The target was a eukaryotic serine/threonine-protein phosphatase.

Target sequence: MDMLDVNVDSIIERLLEVRGTRPGKQVQLGENEIRYLCLTAREICMSQPILLDLEAPIKICGDIHGQYYDLLRLFEYGGFPPESNYLFMGDYVDRGKQSLETICLLLAYKIKYPENFFILRGNHECASINRIYGFYDECKRRYNIKLWKTFTDCFNCLPIAALVDEKIFYP

Starting minibinder sequence: MVVELTKKEIKLLKRVAKYFKHNRGNDEVDRYISYFVEAKTNPEDVVIDPYTGKKVTKKEKKKFLKKMEKEVDEAEQ

Computed backbone of the complex, before any changes:
């Protein structure tokens, strides 16, 4: 294993290849690639403030809850990074069927565009919640519980709020 | 939740968040911001502590906010 050989551009390309296909088609990344996304995004978020201070223009996005094809449509409409700056307000996982594709694309974009792409911690980025509402089961079924714990460690380091134009956004 | 802040409030939040990230940790910053935002939007209600899940009274919330602000002020002396 060598996580230094992981290519985030390749991960993004494969995640985006399902654009225009039937919703529900999965992207199965390597386990080492997902671990790389979690560890690298975690380090970036730890190096950045927990209270983000962001400048407009920026697109502010609400709940996704594992609706991967809705996330793809959001980007088609708003522009794929880096065409637009983004702030996501948490709740990426649970309920929907493709939490893994959803969170992996968001983490990959955070890694590639760390100063133009921001993801806040929602209440579903918490082990006690996402153990119950779908994400744990999705990780166990498609990968393993150790990977779910790796996501938990990443989620614990996400920023908790953002300032934009005299407003605080707190999920 | 989206809340408009005054210039003074923004300056205070930035100072507190920076100080606590270096000196205490993320959970204290989250607690401070949670109490601050909830006190501004709903000053008569209790707040839910984001880590314990317990209700926090208005008095306890105000005491915590003042304690943290005092700590930051003293550290900047």
């Amino acid at each position: 294993m060598d996580m230094l050989d992981v290519n985030v551009d390749s991960i993004i390309e494969r995640l985006l290849e399902v654009r225009g296909t039937r919703p529900g088609k999965q992207v199965q990344l390597g386990e080492n690639e997902i671990r790389y996304l979690c560890l690298t995004a975690r380090e970036i978020c730890m190096s950045q403030p927990i209270l983000l201070d962001l400048e407009a223009p920026i697109k502010i996005c609400g709940d996704i809850h594992g609706q991967y094809y809705d996330l793809l449509r959001l980007f088609e409409y708003g522009g794929f990074p880096p065409e637009s700056n983004y702030l996501f307000m948490g709740d990426y996982v649970d309920r929907g069927k493709q939490s893994l594709e959803t969170i992996c694309l968001l983490l990959a974009y955070k890694i590639k565009y760390p100063e133009n792409f921001f993801i806040l911690r929602g209440n579903h980025e918490c082990a006690s919640i996402n153990r119950i509402y779908g994400f744990y089961d999705e990780c166990k079924r498609r990968y393993n519980i150790k990977l779910w714990k790796t996501f938990t460690d990443c989620f614990n380091c996400l920023p908790i709020a953002a300032l934009v134009d005299e407003k605080i956004f707190y999920p | 939740m989206v809340v408009e802040l005054t210039k003074k409030e923004i300056k205070l939040l930035k100072r507190v968040a920076k100080y606590f990230k270096h000196n205490r940790g993320n959970d204290e910053v989250d607690r401070y911001i949670s109490y601050f935002v909830e006190a501004k939007t709903n000053p008569e209600d209790v707040v839910i502590d984001p880590y314990t899940g317990k209700k926090v009274t208005k008095k306890e919330k105000k005491k915590f906010l003042k304690k943290m602000e005092k700590e930051v002020d003293e550290a900047e002396q």

Every structure and effect here came from a model's prediction of the interface, and none was measured.

## Position 10

Let's begin with I to R at position 10, in the binder's first helix, where I10 rested against the target's L163 and E166. Predicted binding hardly changed, so the starting design stayed. The arginine formed salt bridges with target D53 and E166 and a hydrogen bond to the D165 backbone, but binder V37 left target I168. That loss, or the cost of taking charges out of water, may have offset the gains.

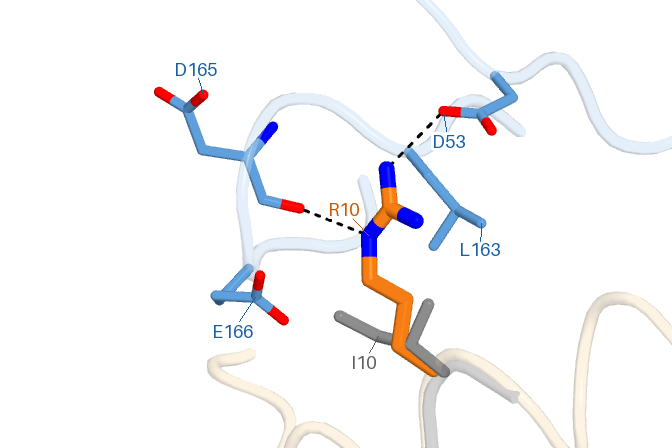
I to R at position 10 near target D53, L163, D165 and E166, with the old side chain gray, the new one orange and target residues blue. In every panel, a dashed line is a polar contact in that particular model; the discussion ignores those that don't recur across predictions.

## Positions 6, 23, 24 and 75

This mutant combined T to N at position 6, N to T at 23, R to Y at 24 and A to E at 75. Only T6 had reached the target, grazing its E166. The mutant was predicted to bind more weakly and was dropped. None of the new residues held a contact, so the interface offered little explanation.

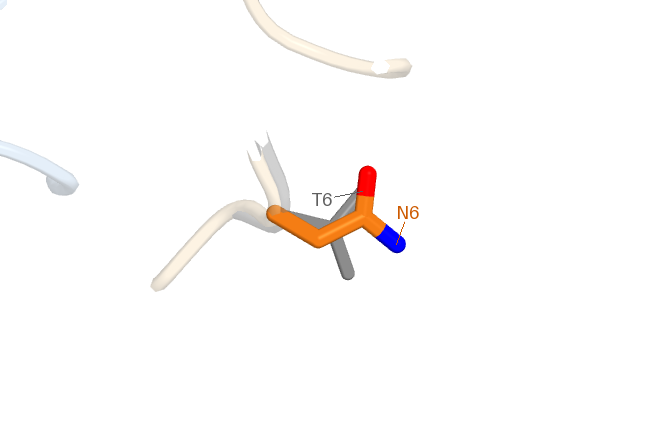
T to N at position 6, with no target residue near enough to show.

## Position 34

Next came S to L at position 34, in the second helix, where serine lay against the target's Y170. This mutant was predicted to bind more tightly and became the best design so far. Leucine kept the same partner, and binder M1 now packed there too. The larger nonpolar side chain probably covered the tyrosine ring better.

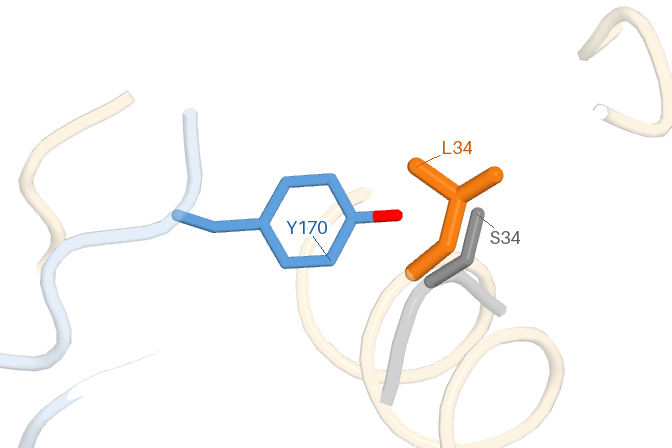
S to L at position 34, beside target Y170.

## Positions 2, 7, 10 and 21

With L34 in place, the mutations were V to G at position 2, K to S at 7, I to L at 10 and K to Q at 21. V2 had leaned on target K167 and F169, K7 had brushed target E166, and I10 had met target L163 and E166. K21 had touched target I50 and hydrogen-bonded to the target backbone at M46 and Q48.

Predicted binding was far weaker, and the mutant was discarded. The binder shifted, losing its backbone hydrogen bonds to target E166, I168 and Y170 and gaining one to F169. Binder Q21 kept only the I50 contact. Flexible glycine may have loosened the binder's first strand, though no mutation was tested alone.

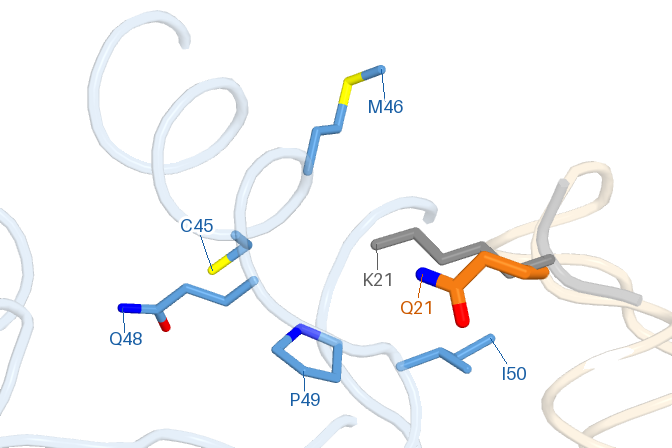
K to Q at position 21, near target M46, Q48 and I50.

## Positions 4, 26, 33 and 37

Now consider E to Y at position 4, N to T at 26, I to M at 33 and V to W at 37. E4 had skimmed target E166 and K167, N26 had met target I50, I33 had covered target L51, A161 and Y170, and V37 had touched target I168. By the model, this mutant was far less likely to bind, and it was set aside. It could not be placed reliably; perhaps methionine and tryptophan crowded a snug nonpolar patch.

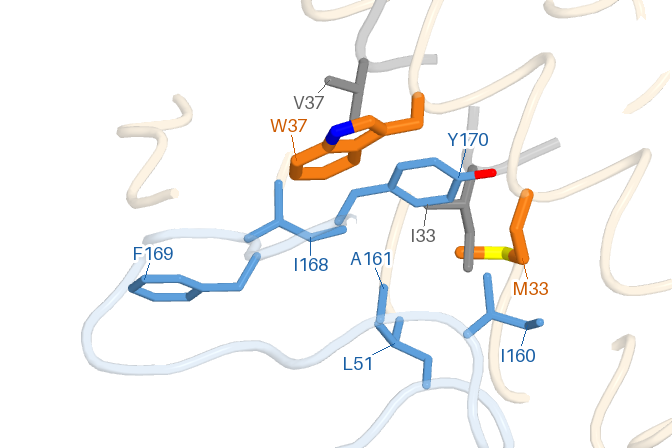
I to M at position 33 and V to W at 37, overlaid on the earlier pose near target L51, A161, I168 and Y170.

## Positions 5, 14, 17 and 21

Here we had L to D at position 5, K to G at 14, A to L at 17 and K to Q at 21. L5 had lain against target I168, K14 had formed a salt bridge with target D53, A17 had faced target L51, and K21 had bonded to the target backbone. Predicted binding weakened sharply, so none was kept. No trustworthy arrangement emerged, but a charge beside a nonpolar surface and a missing salt bridge were plausible causes.

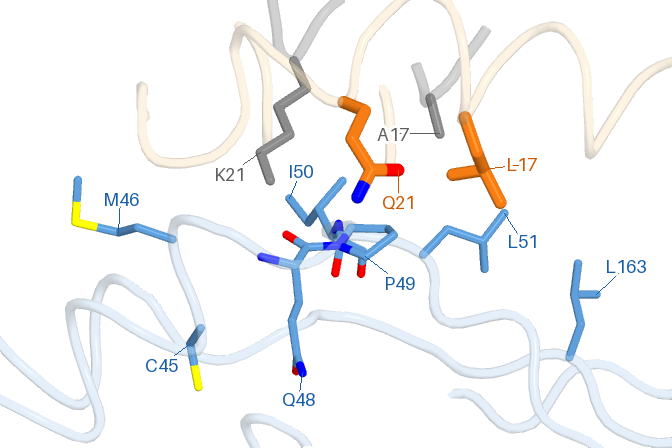
K to Q at position 21 and A to L at 17, overlaid on the earlier pose near target M46, Q48, I50 and L51.

## Position 30

What about D to E at position 30? The aspartate touched the target's I160 and hydrogen-bonded to its Y170. The model made this mutant less likely to bind, and D30 stayed. Glutamate still reached I160 but lost the hydrogen bond, while binder I33 and L34 gave way to V37 on the tyrosine. One extra carbon apparently upset the fit around that ring.

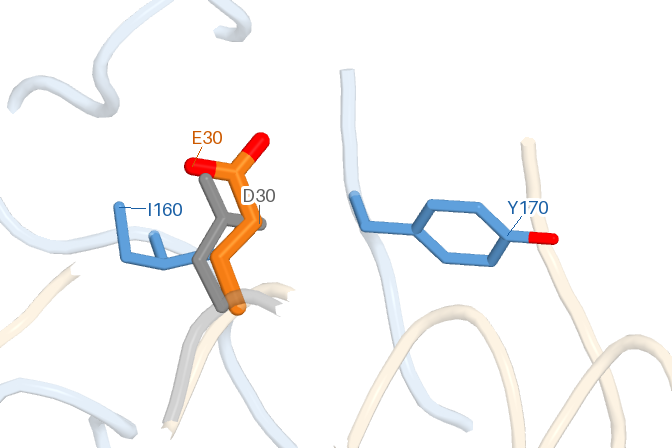
D to E at position 30, with target I160 and Y170.

## Position 34 again

Then came L to I at position 34, where leucine rested on target Y170. Weaker binding was predicted, so leucine remained. Isoleucine touched target I160 and Y170, and binder V37 and E38 also reached the tyrosine. However, binder D30 lost its hydrogen bond, and I33 left target A161 and Y170. Branching near the backbone seemed to trade useful contacts for poorer ones.

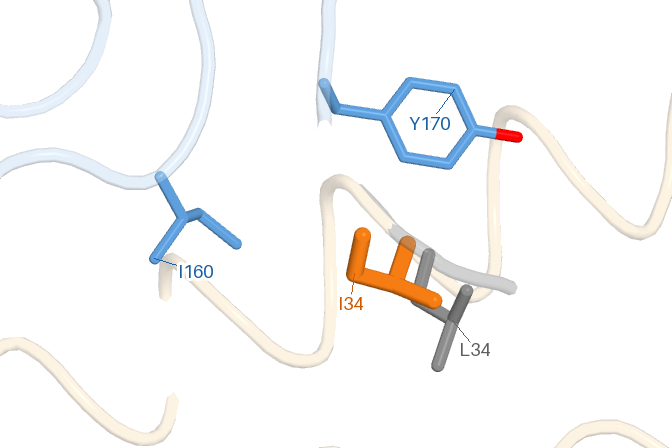
L to I at position 34, with target I160 and Y170.

## Positions 3, 14, 21 and 26

This mutant carried V to W at position 3, K to W at 14, K to M at 21 and N to I at 26. V3 had paired with the target backbone at I168, K14 with target D53, and K21 with target M46 and Q48, while N26 had touched target I50. Binding became much less likely, by the model, and the mutant was dropped. Its placement was uncertain, though losing both lysines' polar bonds could have contributed.

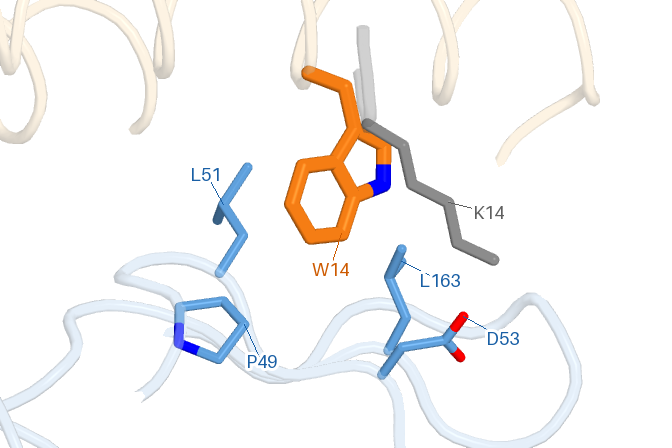
K to W at position 14, near target L51, D53 and L163.

## Position 10 again

I to R at position 10 returned, now alongside L34, replacing the isoleucine on target L163 and E166. Predicted binding stayed level, and the best design so far stood. Arginine paired with target D53 and the D165 backbone, while binder V37 again left target I168, suggesting another even trade.

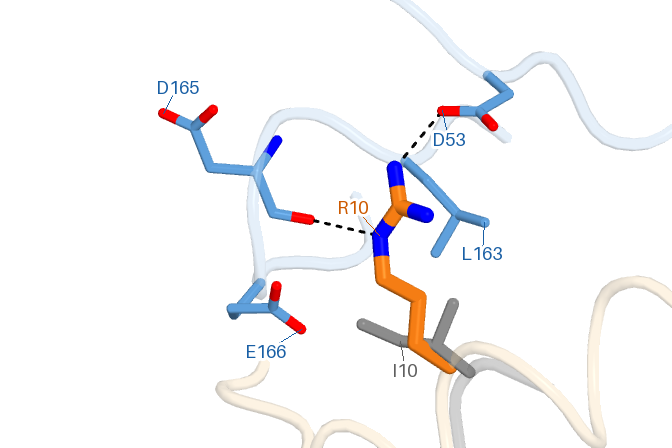
I to R at position 10, among target D53, L163, D165 and E166.

## Positions 2, 4, 14 and 33

Next were V to A at position 2, E to N at 4, K to Q at 14 and I to V at 33. Recall that V2 and E4 lay by target K167, K14 paired with target D53, and I33 covered target L51, A161 and Y170. The mutant was predicted to bind more weakly and was not kept. Q14 made a hydrogen bond in place of the salt bridge, A2 kept only target F169, and V33 reached only target I160. Thinner packing and the lost charge probably outweighed N4 settling against target K167.

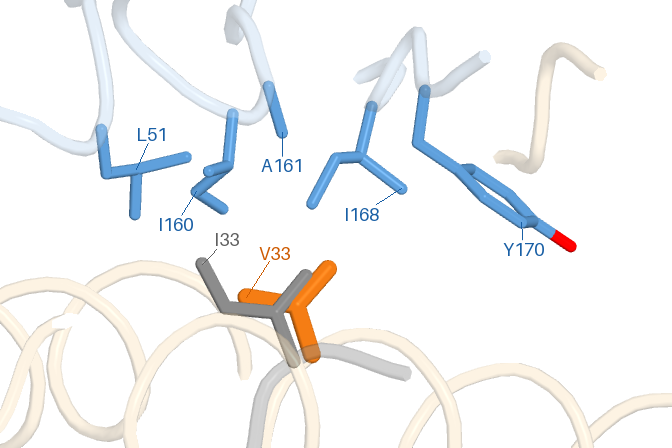
I to V at position 33, near target L51, I160, A161 and Y170.

## Positions 10, 13, 26 and 47

Take I to R at position 10, L to V at 13, N to R at 26 and V to L at 47. I10 had met target L163 and E166, L13 had grazed target L51 and I168, N26 had touched target I50, and V47 had no lasting target partner.

Tighter binding was predicted, making this the best design so far. R10 formed both salt bridges seen earlier, while V13 and L47 added no contacts. R26 lay along target I50 and C157 and hydrogen-bonded to the backbone of N156, C157 and L158. Arginine can reach several backbone carbonyls at once, and R10 alone had been neutral, so R26 was the likeliest contributor, although it was never isolated.

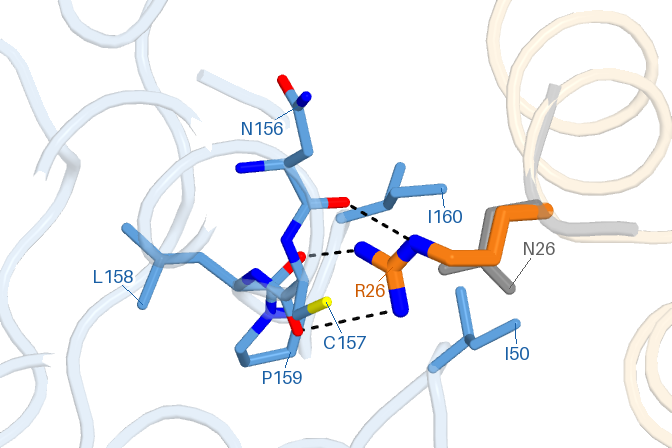
N to R at position 26, with target I50, N156, C157 and L158.

## Position 30 again

On that new background came D to W at position 30, replacing the aspartate that touched target I160 and bonded to Y170. The mutant was predicted to bind far more weakly, so D30 remained. Tryptophan touched both partners without the hydrogen bond, and binder I33 and L34 came off the tyrosine. As with glutamate, new contacts elsewhere apparently could not compensate.

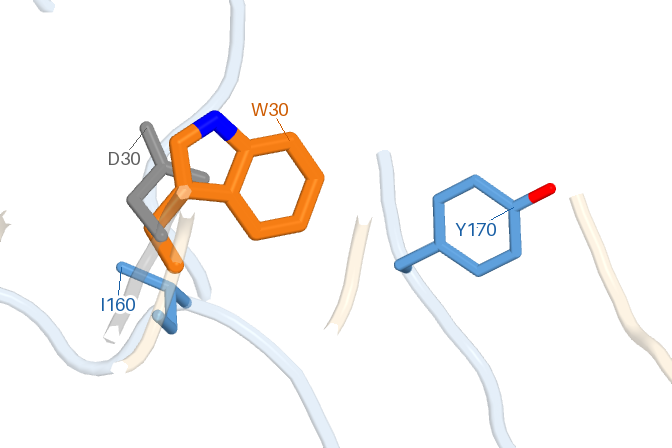
D to W at position 30, with target I160 and Y170.

## Position 63

K to E at position 63 reversed a charge in the third helix, at a residue with no regular target contact. By the model, binding was about as likely as before, and K63 stayed. Glutamate found no partner either, which probably explained the indifference.

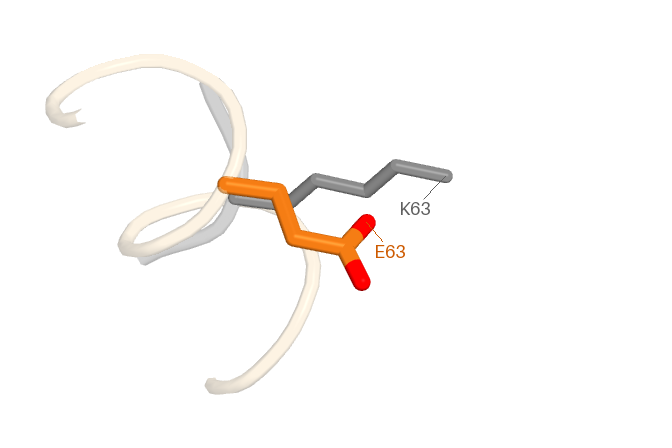
K to E at position 63, with no target residue close enough to draw.

## Positions 4, 17, 21 and 34

This mutant joined E to D at position 4, A to W at 17, K to I at 21 and L to F at 34. On the target, those residues had met K167, L51, Q48 with I50, and Y170, respectively. Much weaker binding was predicted, and it was discarded. The model found no dependable arrangement; tryptophan may have been too large for alanine's space, among other possible causes.

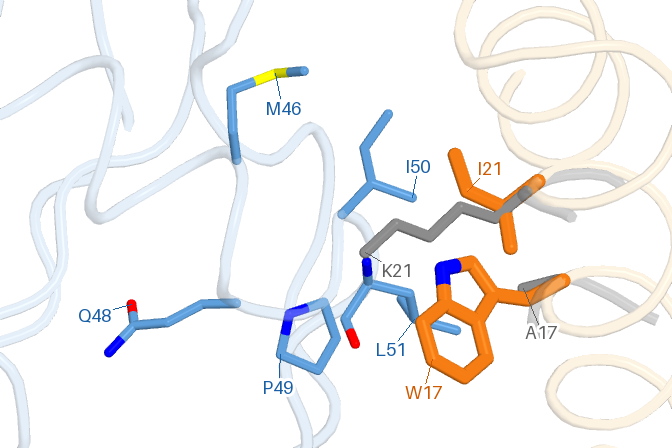
K to I at position 21 and A to W at 17, near target Q48, I50 and L51.

## Positions 3, 5, 6 and 34

Consider V to L at position 3, L to F at 5, T to I at 6 and L to V at 34. V3 and L5 had bonded to the target backbone and rested on its I168, T6 had brushed target E166, and L34 had covered target Y170. The model rated binding far less likely, so none was retained. With no reliable structure, disturbed strand pairing and poorer tyrosine coverage remained guesses.

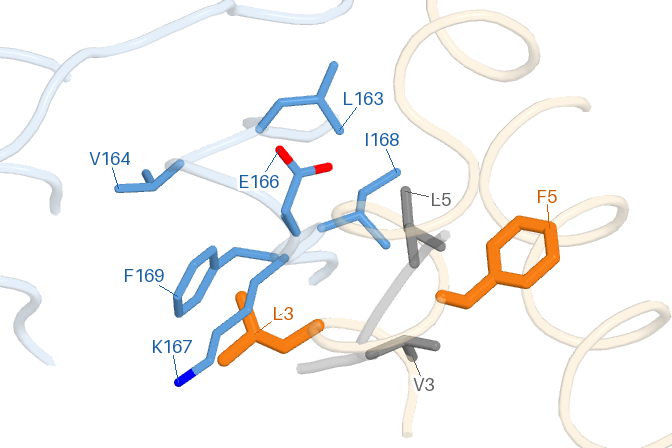
V to L at position 3 and L to F at 5, overlaid on the earlier pose near target E166, K167, I168 and F169.

## What the predictions favored

The best design overall carried I to R at position 10, L to V at 13, N to R at 26, S to L at 34 and V to L at 47. It was predicted to bind far more tightly than the start, with a confidently modelled interface.

Final sequence: MVVELTKKERKLVKRVAKYFKHNRGRDEVDRYILYFVEAKTNPEDVLIDPYTGKKVTKKEKKKFLKKMEKEVDEAEQ

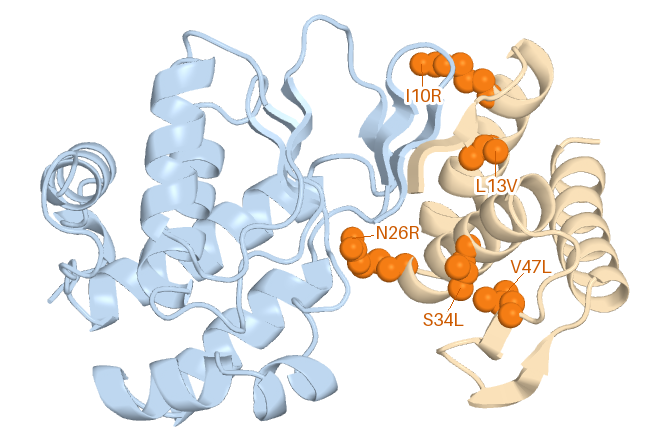
The final complex, with the target pale blue, the binder pale orange and side chains changed from the start as orange spheres.

So what did this target want? The predictions favored binder positions 1, 3 and 5 pairing with the target backbone at Y170, I168 and E166, supported by the nonpolar binder residues V2, V3 and L5. Around target Y170, they favored a short hydrogen-bonding aspartate at 30, isoleucine at 33 and leucine at 34. They also favored a small residue at 17 and long, positive side chains at 14, 21 and 26, facing target D53 and exposed backbone, although only positions 30 and 34 had their preferences shown by single mutations. Position 10 accepted isoleucine or arginine.

The predictions disfavored larger side chains at 30, branching near the backbone at 34, and combinations that removed the interface lysines or forced bulky aromatics into close-fitting sites. Extra contacts alone did not ensure tighter predicted binding.